A nanobody against the Mu-like phage E16 protein

The surface covered by this nanobody was a patch of helices and adjoining loops on the Mu-like phage E16 protein from Pasteurellaceae. The helices presented aromatic and aliphatic side chains alongside arginines, while one loop carried both hydrophobic and acidic residues.

Target sequence, possibly a single domain of the protein: MRNKLLQLVHIGKTQLGMDDETYRSLLSQQFYQNSAKNISYSDLIKLVKLLQTKGAKIQLPRSKSSLSPIQRKLWAVWKQMHADSVIDDGSSHGLNSFVKRSLNGDMQWNELTNSQATLILENLKQWQKRVGK

Starting nanobody sequence: QWQLVESGGGLVQAGGSLRLSCTASGFTVSDYYMGWYRQTAGNEREWVAFILRRGATHYADSVKGRFTISRDNAKNTVYLQMNSLKPEDTAVYYCAATDDQFALPDPDPEYWGQGTPVTVSS

Co-folded model of the target and the binder:
Amino acid sequence: MRNKLLQLVHIGKTQLGMDDETYRSLLSQQFYQNSAKNISYSDLIKLVKLLQTKGAKIQLPRSKSSLSPIQRKLWAVWKQMHADSVIDDGSSHGLNSFVKRSLNGDMQWNELTNSQATLILENLKQWQKRVGK
Amino acid sequence: QWQLVESGGGLVQAGGSLRLSCTASGFTVSDYYMGWYRQTAGNEREWVAFILRRGATHYADSVKGRFTISRDNAKNTVYLQMNSLKPEDTAVYYCAATDDQFALPDPDPEYWGQGTPVTVSS
């Protein structure tokens, strides 16, 4: 959950004794944001890891193994299309390439919001229709 | 230099057959997604068929069951076997290549041949 990551960032900042000015400078320099609330899910993960590297005693939750229902559906559809020989590359790399093409962004399929994952499923279905499958 | 050269076009009567060839130089066809497109005067190129790197094939609805795309890796060549030809199949046929399977069927492939004209008479 995004809120869990925000809590871990706060805990890590406090454990390191990082003042607000230093923290905001870090966000601005590394993530081009003035608040952790505006940082993407994937960049929040990077921020937690960065704080760990600096000595904070925090651990990422096991939420990476906890895909949302729409993300699980997206993956199942993708794997079925690969099994049906509709697509060639059934890996995460292949799905991420479709995501990048569809959203003009460098993000991973397991980082998509519910809205984004729904759009990707719709776009994938539309692509499948155009190739006659 | 990357190059795609189409051949095998010509004039054929309705109901007849043609086989188009597309020979690549500068790259290996089995490393890419290969496709056939066609274009009539005043219209955009439309997708006809493509073949994935692993050999799976896809066809536009208008040609499904009549056209077959295939690949001969030893000759570095992709074929379009066109059977039961109709006057509406009259077009310039283009071979295309891309490393992005989702560039097909859109007319976005990076590499195109010069085209081979096909005319199907009534």

Numbering is sequential along each chain and follows no antibody scheme. At the start, the binder's CDR1 and CDR2 loops met the target loop around D88, and CDR3 lay across target W78, F98, R101, W127 and R130. All structures and binding outcomes here were computed, and none was measured. Each trial mutated the best design so far, called the reference.

In trial 1, the Y59L variant was predicted to keep the binding strength of the reference. Binder Y59, in CDR2, only grazed target V131 and G132, and leucine made no lasting contact. A residue so peripheral probably had little to lose. The starting design remained the reference.

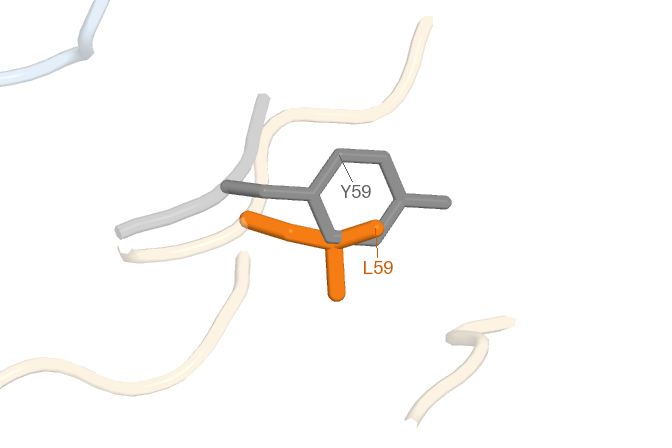
Y59L, with the old side chain gray and the new one orange; target residues, blue in close-ups, are too distant to appear here. Dashes in these pictures mark polar contacts in a single prediction; only those that persist from model to model count as bonds in the text.

In trial 2, the Y33N variant's predicted affinity decreased. Binder Y33, in CDR1, had rested against target D88, and with asparagine there the nanobody could not be placed reliably. The small polar amide probably could not replace the ring's broad packing surface. The mutation was dropped.

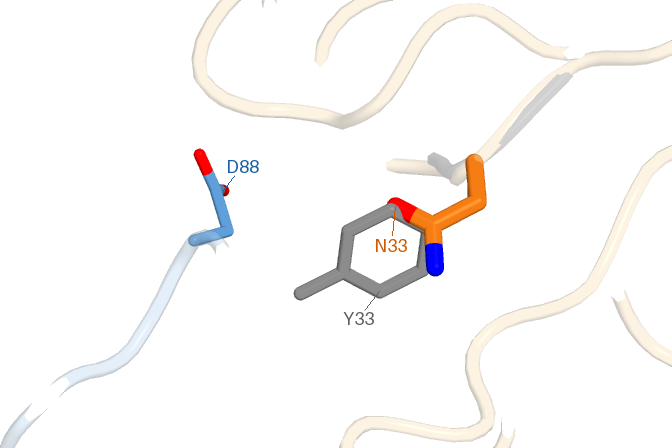
Y33N beside target D88, with the variant laid onto the reference pose.

Trial 3 placed R54F on the binder, and modelled affinity fell relative to the reference. This CDR2 arginine had lain against target D88 and hydrogen-bonded to it through its own backbone. The variant had no dependable binding geometry and was set aside. Phenylalanine can offer the same backbone bond, so the loss may reflect a preference for a flexible, positive side chain beside an acidic loop.

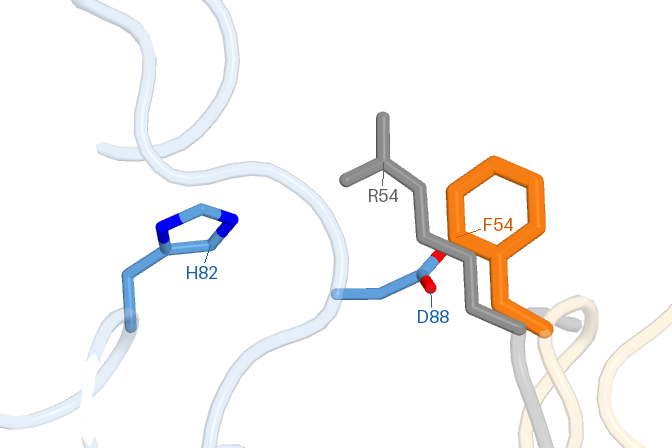
R54F with target H82 and D88.

For the L52W/Q101F/D108Q variant of trial 4, binding was predicted to deteriorate. Binder L52 had touched target I87 and D88, binder Q101 had met I87 and hydrogen-bonded to the D88 backbone, and binder D108 had formed a salt bridge with target R101. No convincing complex emerged. Crowding at the loop or lost polar bonds could have been responsible, and none of the mutations was kept.

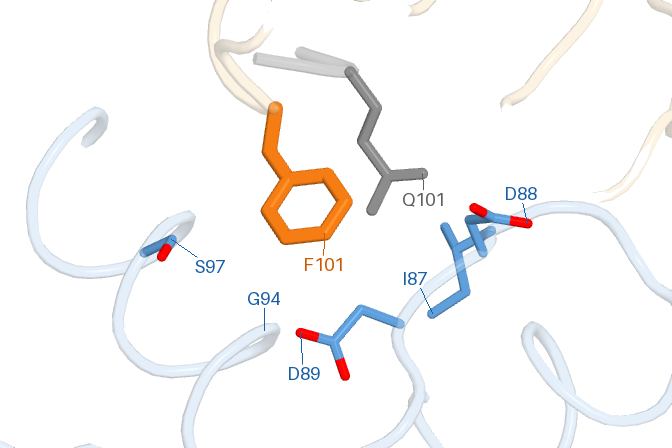
Q101F laid onto the reference pose, near target I87, D88, D89, G94 and S97.

In trial 5, the computed effect of P105L was to improve binding. The CDR3 proline had contacted target R130 and V131, whereas leucine lay against W127 and R130 and formed a backbone hydrogen bond to R130. Replacing proline frees a backbone amide and loosens the chain, which may have helped the loop settle against the helix. Elsewhere, binder H58 moved its hydrogen bond from the backbone of target V86 to that of S85, and binder T57 and K64 lost their bonds to target K133 and G132, respectively. This variant became the reference.

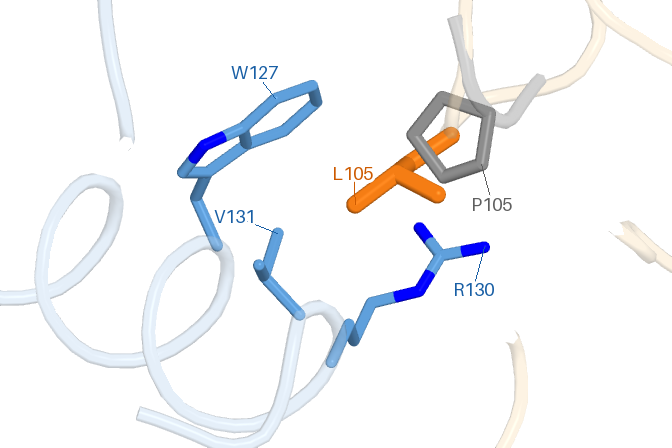
P105L with target W127, R130 and V131.

In trial 6, the modelled interaction of the Y33F variant gained strength over the reference. Phenylalanine leaned on target D88 as tyrosine had, while binder L52 lost contact with target I87. Taken with Y33N, this suggested that the ring mattered and the hydroxyl was dispensable, although the contacts did not explain the gain. Y33F was carried forward.

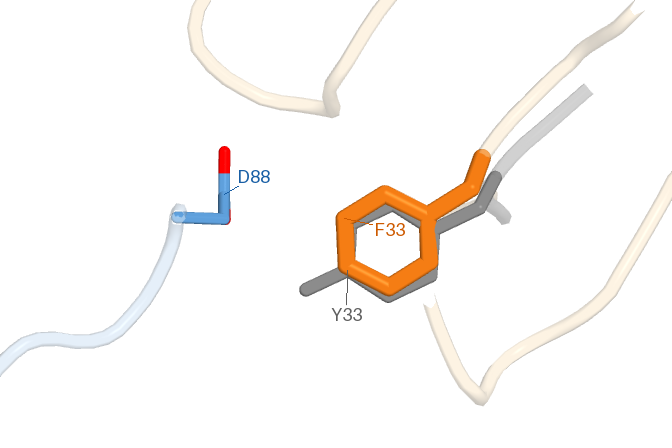
Y33F beside target D88.

In trial 7, the F102N/L104Y variant's expected affinity decreased sharply. Binder F102 had nestled among target W78, I87, F98, R101 and W127, while binder L104 only brushed W127. The variant could not be positioned with confidence. Putting a small polar group in that largely hydrophobic site was a likely cause, though a cost from L104Y could not be excluded. Both mutations were discarded.

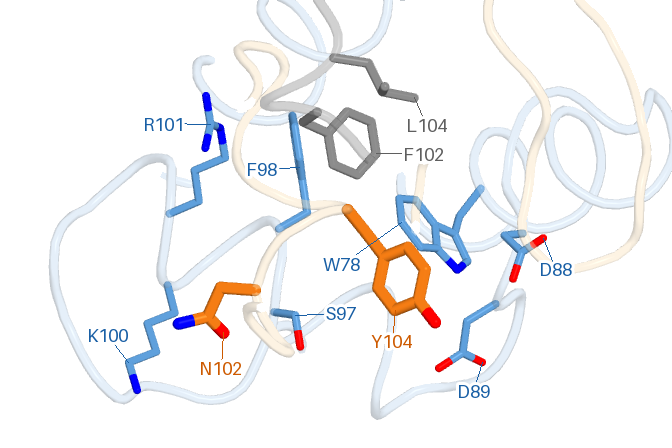
F102N/L104Y laid onto the reference pose, with target residues including W78, F98 and R101.

Trial 8 introduced M34L/D99T, and predicted affinity rose relative to the reference. Neither binder position, in CDR1 and CDR3 respectively, held a steady contact with the target before or after. An effect on loop shape was conceivable, but the contacts offered no explanation. Both mutations entered the reference.

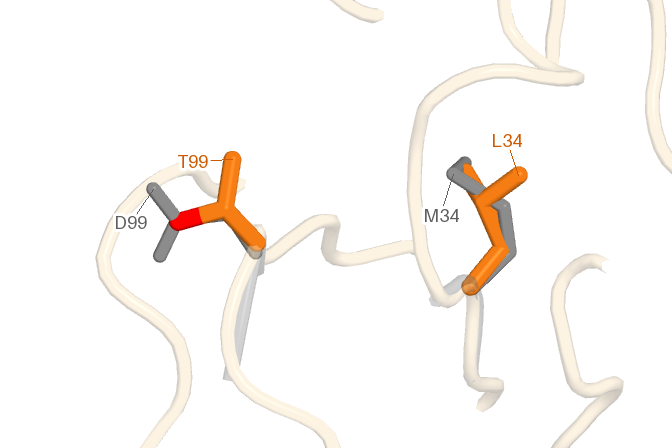
M34L/D99T, with no target residue near enough to be drawn.

For the F50G variant of trial 9, computed binding deteriorated. Binder F50, in CDR2, had covered target W127 and V131, and glycine made no stable contact. Binder K64 regained its bond to the target G132 backbone and binder Q101 reached W127, while binder H58 lost its bond to target S85. These shifts apparently did not make up for the missing hydrophobic ring, and F50 was retained.

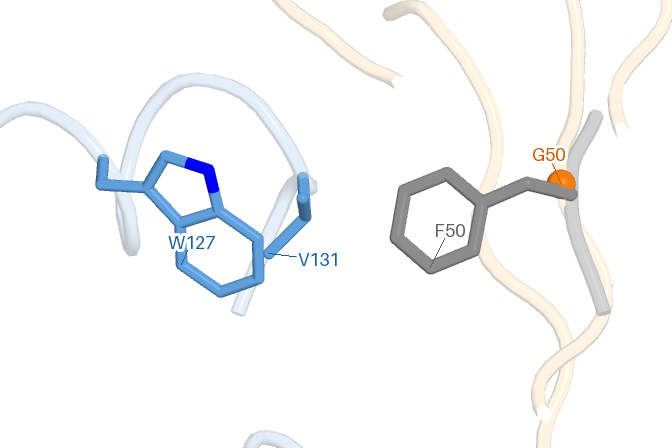
F50G with target W127 and V131.

In trial 10, the predicted effect of D106W/P107E/D108G was to improve binding greatly. Binder D106 had made a salt bridge with target R130 and a backbone hydrogen bond to target R101. Tryptophan instead spread over target F98, Q126 and W127. Binder E107 formed a salt bridge with R101, which proline had merely rested against. Binder D108 had by then lost its steady contact, and glycine made none. The loop thus matched an aromatic patch with an aromatic ring and an arginine with a carboxylate, which plausibly explained the gain, though no mutation could be credited alone. All three were carried forward.

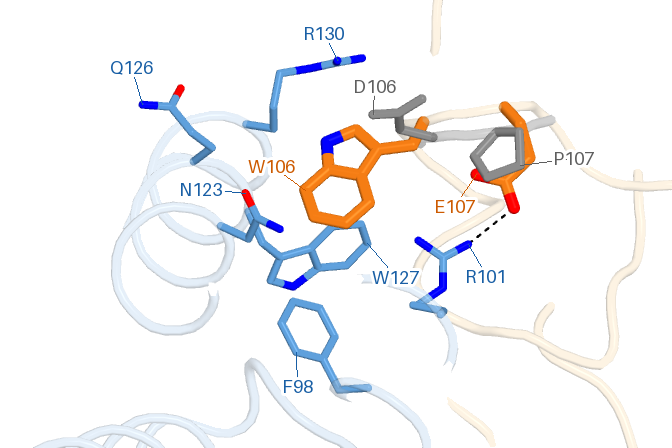
D106W/P107E with target F98, R101, N123, Q126, W127 and R130.

In trial 11, the modelled interaction of the F102I/L105W variant lost much strength against the reference. Binder F102 had occupied its aromatic site, and binder L105 had touched target W127, R130 and V131 while keeping its backbone bond. No reliable pose was found. Isoleucine may have filled the site poorly, or tryptophan may have been too large against the helix. The reference stood.

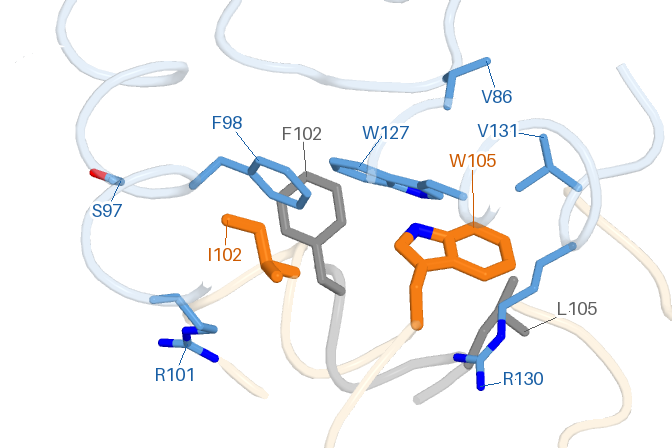
F102I/L105W with target residues including F98, R101, W127, R130 and V131.

In trial 12, the D100L/F102M/L105Y variant's predicted affinity decreased steeply. These mutations altered the same two packing residues and removed the carboxylate of binder D100, which had paired with target R101. The variant's placement was uncertain, so lost charge pairing could not be separated from poorer fit. It was not adopted.

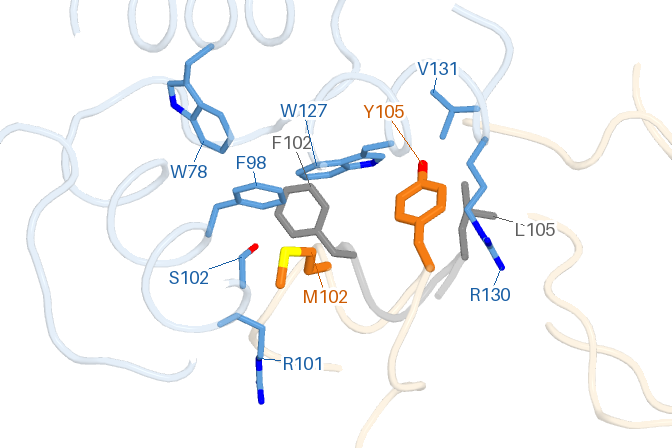
F102M/L105Y with target residues including W78, F98, R101, W127 and R130.

Trial 13 put L52W/H58I on the binder, and computed affinity fell far below that of the reference. Binder W52 kept leucine's contact with target D88 and hydrogen-bonded to the S85 backbone. Binder H58 had bonded to that backbone and touched target V86, V131 and K133, whereas isoleucine only packed against S85 and V131. Binder W47 gained contact with V131, and binder R54 gained a salt bridge with D88 and contact with target D89. However, binder F50 left target W127 and V131, and binder R53 lost its salt bridge with D88. The new contacts seemed to be worth less than those displaced, and the pair was rejected.

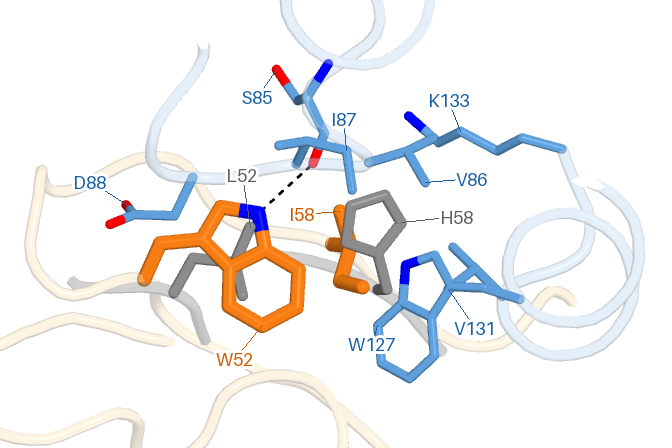
L52W/H58I with target S85, V86, I87, D88, W127, V131 and K133.

For the R53N/E107D variant of trial 14, binding was predicted to deteriorate severely. Binder R53 had held target D88 through a salt bridge and a backbone hydrogen bond, and binder E107 had paired with target R101. No trustworthy arrangement was obtained. Asparagine lacks arginine's charge and aspartate lacks glutamate's reach, so either pairing could have suffered. Neither mutation was kept.

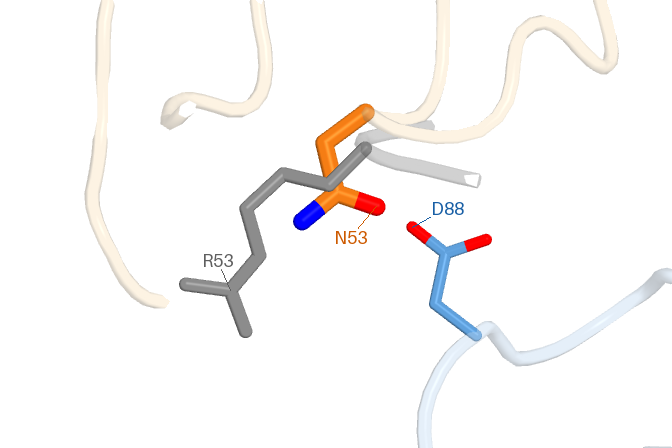
R53N beside target D88.

In trial 15, the modelled effect of Q101E/W106D was to reduce binding greatly. Binder Q101 had hydrogen-bonded to the backbones of target V86 and D88. Glutamate, whose charged side chain cannot donate a hydrogen bond, kept only the link to D88. Binder D106 recovered its salt bridge with target R130 but gave up tryptophan's packing against F98, Q126 and W127, and binder F50 also lost W127. Reduced aromatic contact and added negative charge near the acidic loop were both plausible causes. The reference was unchanged.

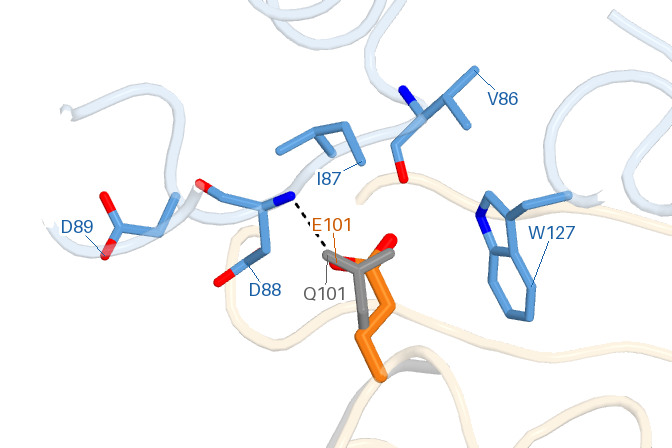
Q101E with target V86, I87, D88, D89 and W127.

In trial 16, the predicted interaction of the R53G/F102I/E107Y variant was far weaker than that of the reference. The mutations removed the charges that paired with target D88 and R101, along with the ring seated among target W78, F98 and W127. The variant had no well-defined pose, and any of these losses might have been responsible. It was discarded.

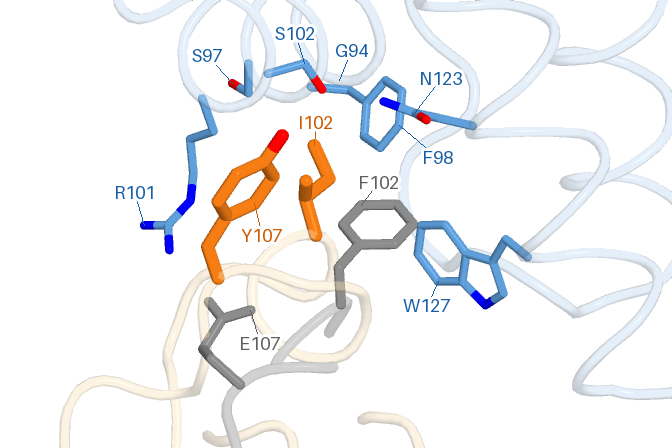
F102I/E107Y with target residues including F98, R101, N123 and W127.

The best design overall came from trial 10 and carried Y33F/M34L/D99T/P105L/D106W/P107E/D108G. It was predicted to bind far better than the starting nanobody, with a confidently modelled interface.

Final nanobody sequence: QWQLVESGGGLVQAGGSLRLSCTASGFTVSDYFLGWYRQTAGNEREWVAFILRRGATHYADSVKGRFTISRDNAKNTVYLQMNSLKPEDTAVYYCAATTDQFALLWEGPEYWGQGTPVTVSS

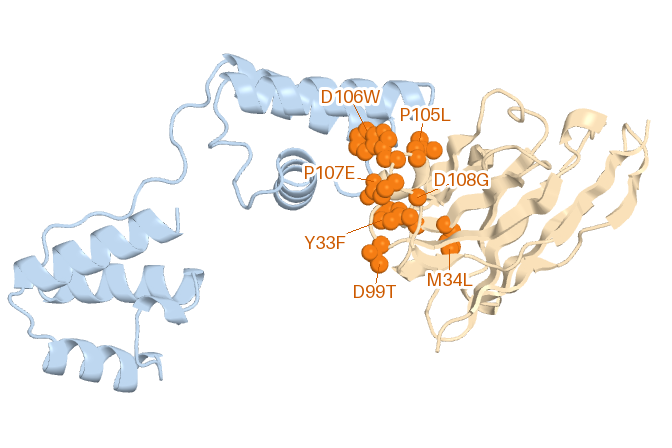
The whole final complex, with the target pale blue, the binder pale orange and the side chains that differ from the start as orange spheres.

On the target's helices, the predictions favored hydrophobic packing flanked by acidic side chains. That meant phenylalanine at binder position 102 among target W78, F98 and W127, tryptophan at 106 over F98, Q126 and W127, and leucine at 105 and phenylalanine at 50 against W127 and V131. Binder D100 and E107 paired with target R101. Along the target loop from S85 to D88, they favored binder arginines at 53 and 54, phenylalanine at 33, leucine at 52, and hydrogen bonds from binder H58 and Q101 to the target backbone. Binder position 59 tolerated leucine, and M34L/D99T helped without steady target contact.

The predictions argued against removing the binder's rings at 33 or 50, or exchanging R54 for phenylalanine. They also disfavored replacing binder F102, H58, Q101 or W106, putting large aromatics at 52 or 105, and disturbing the salt bridges to target D88 and R101, although those cautions rested on variants with several mutations at once.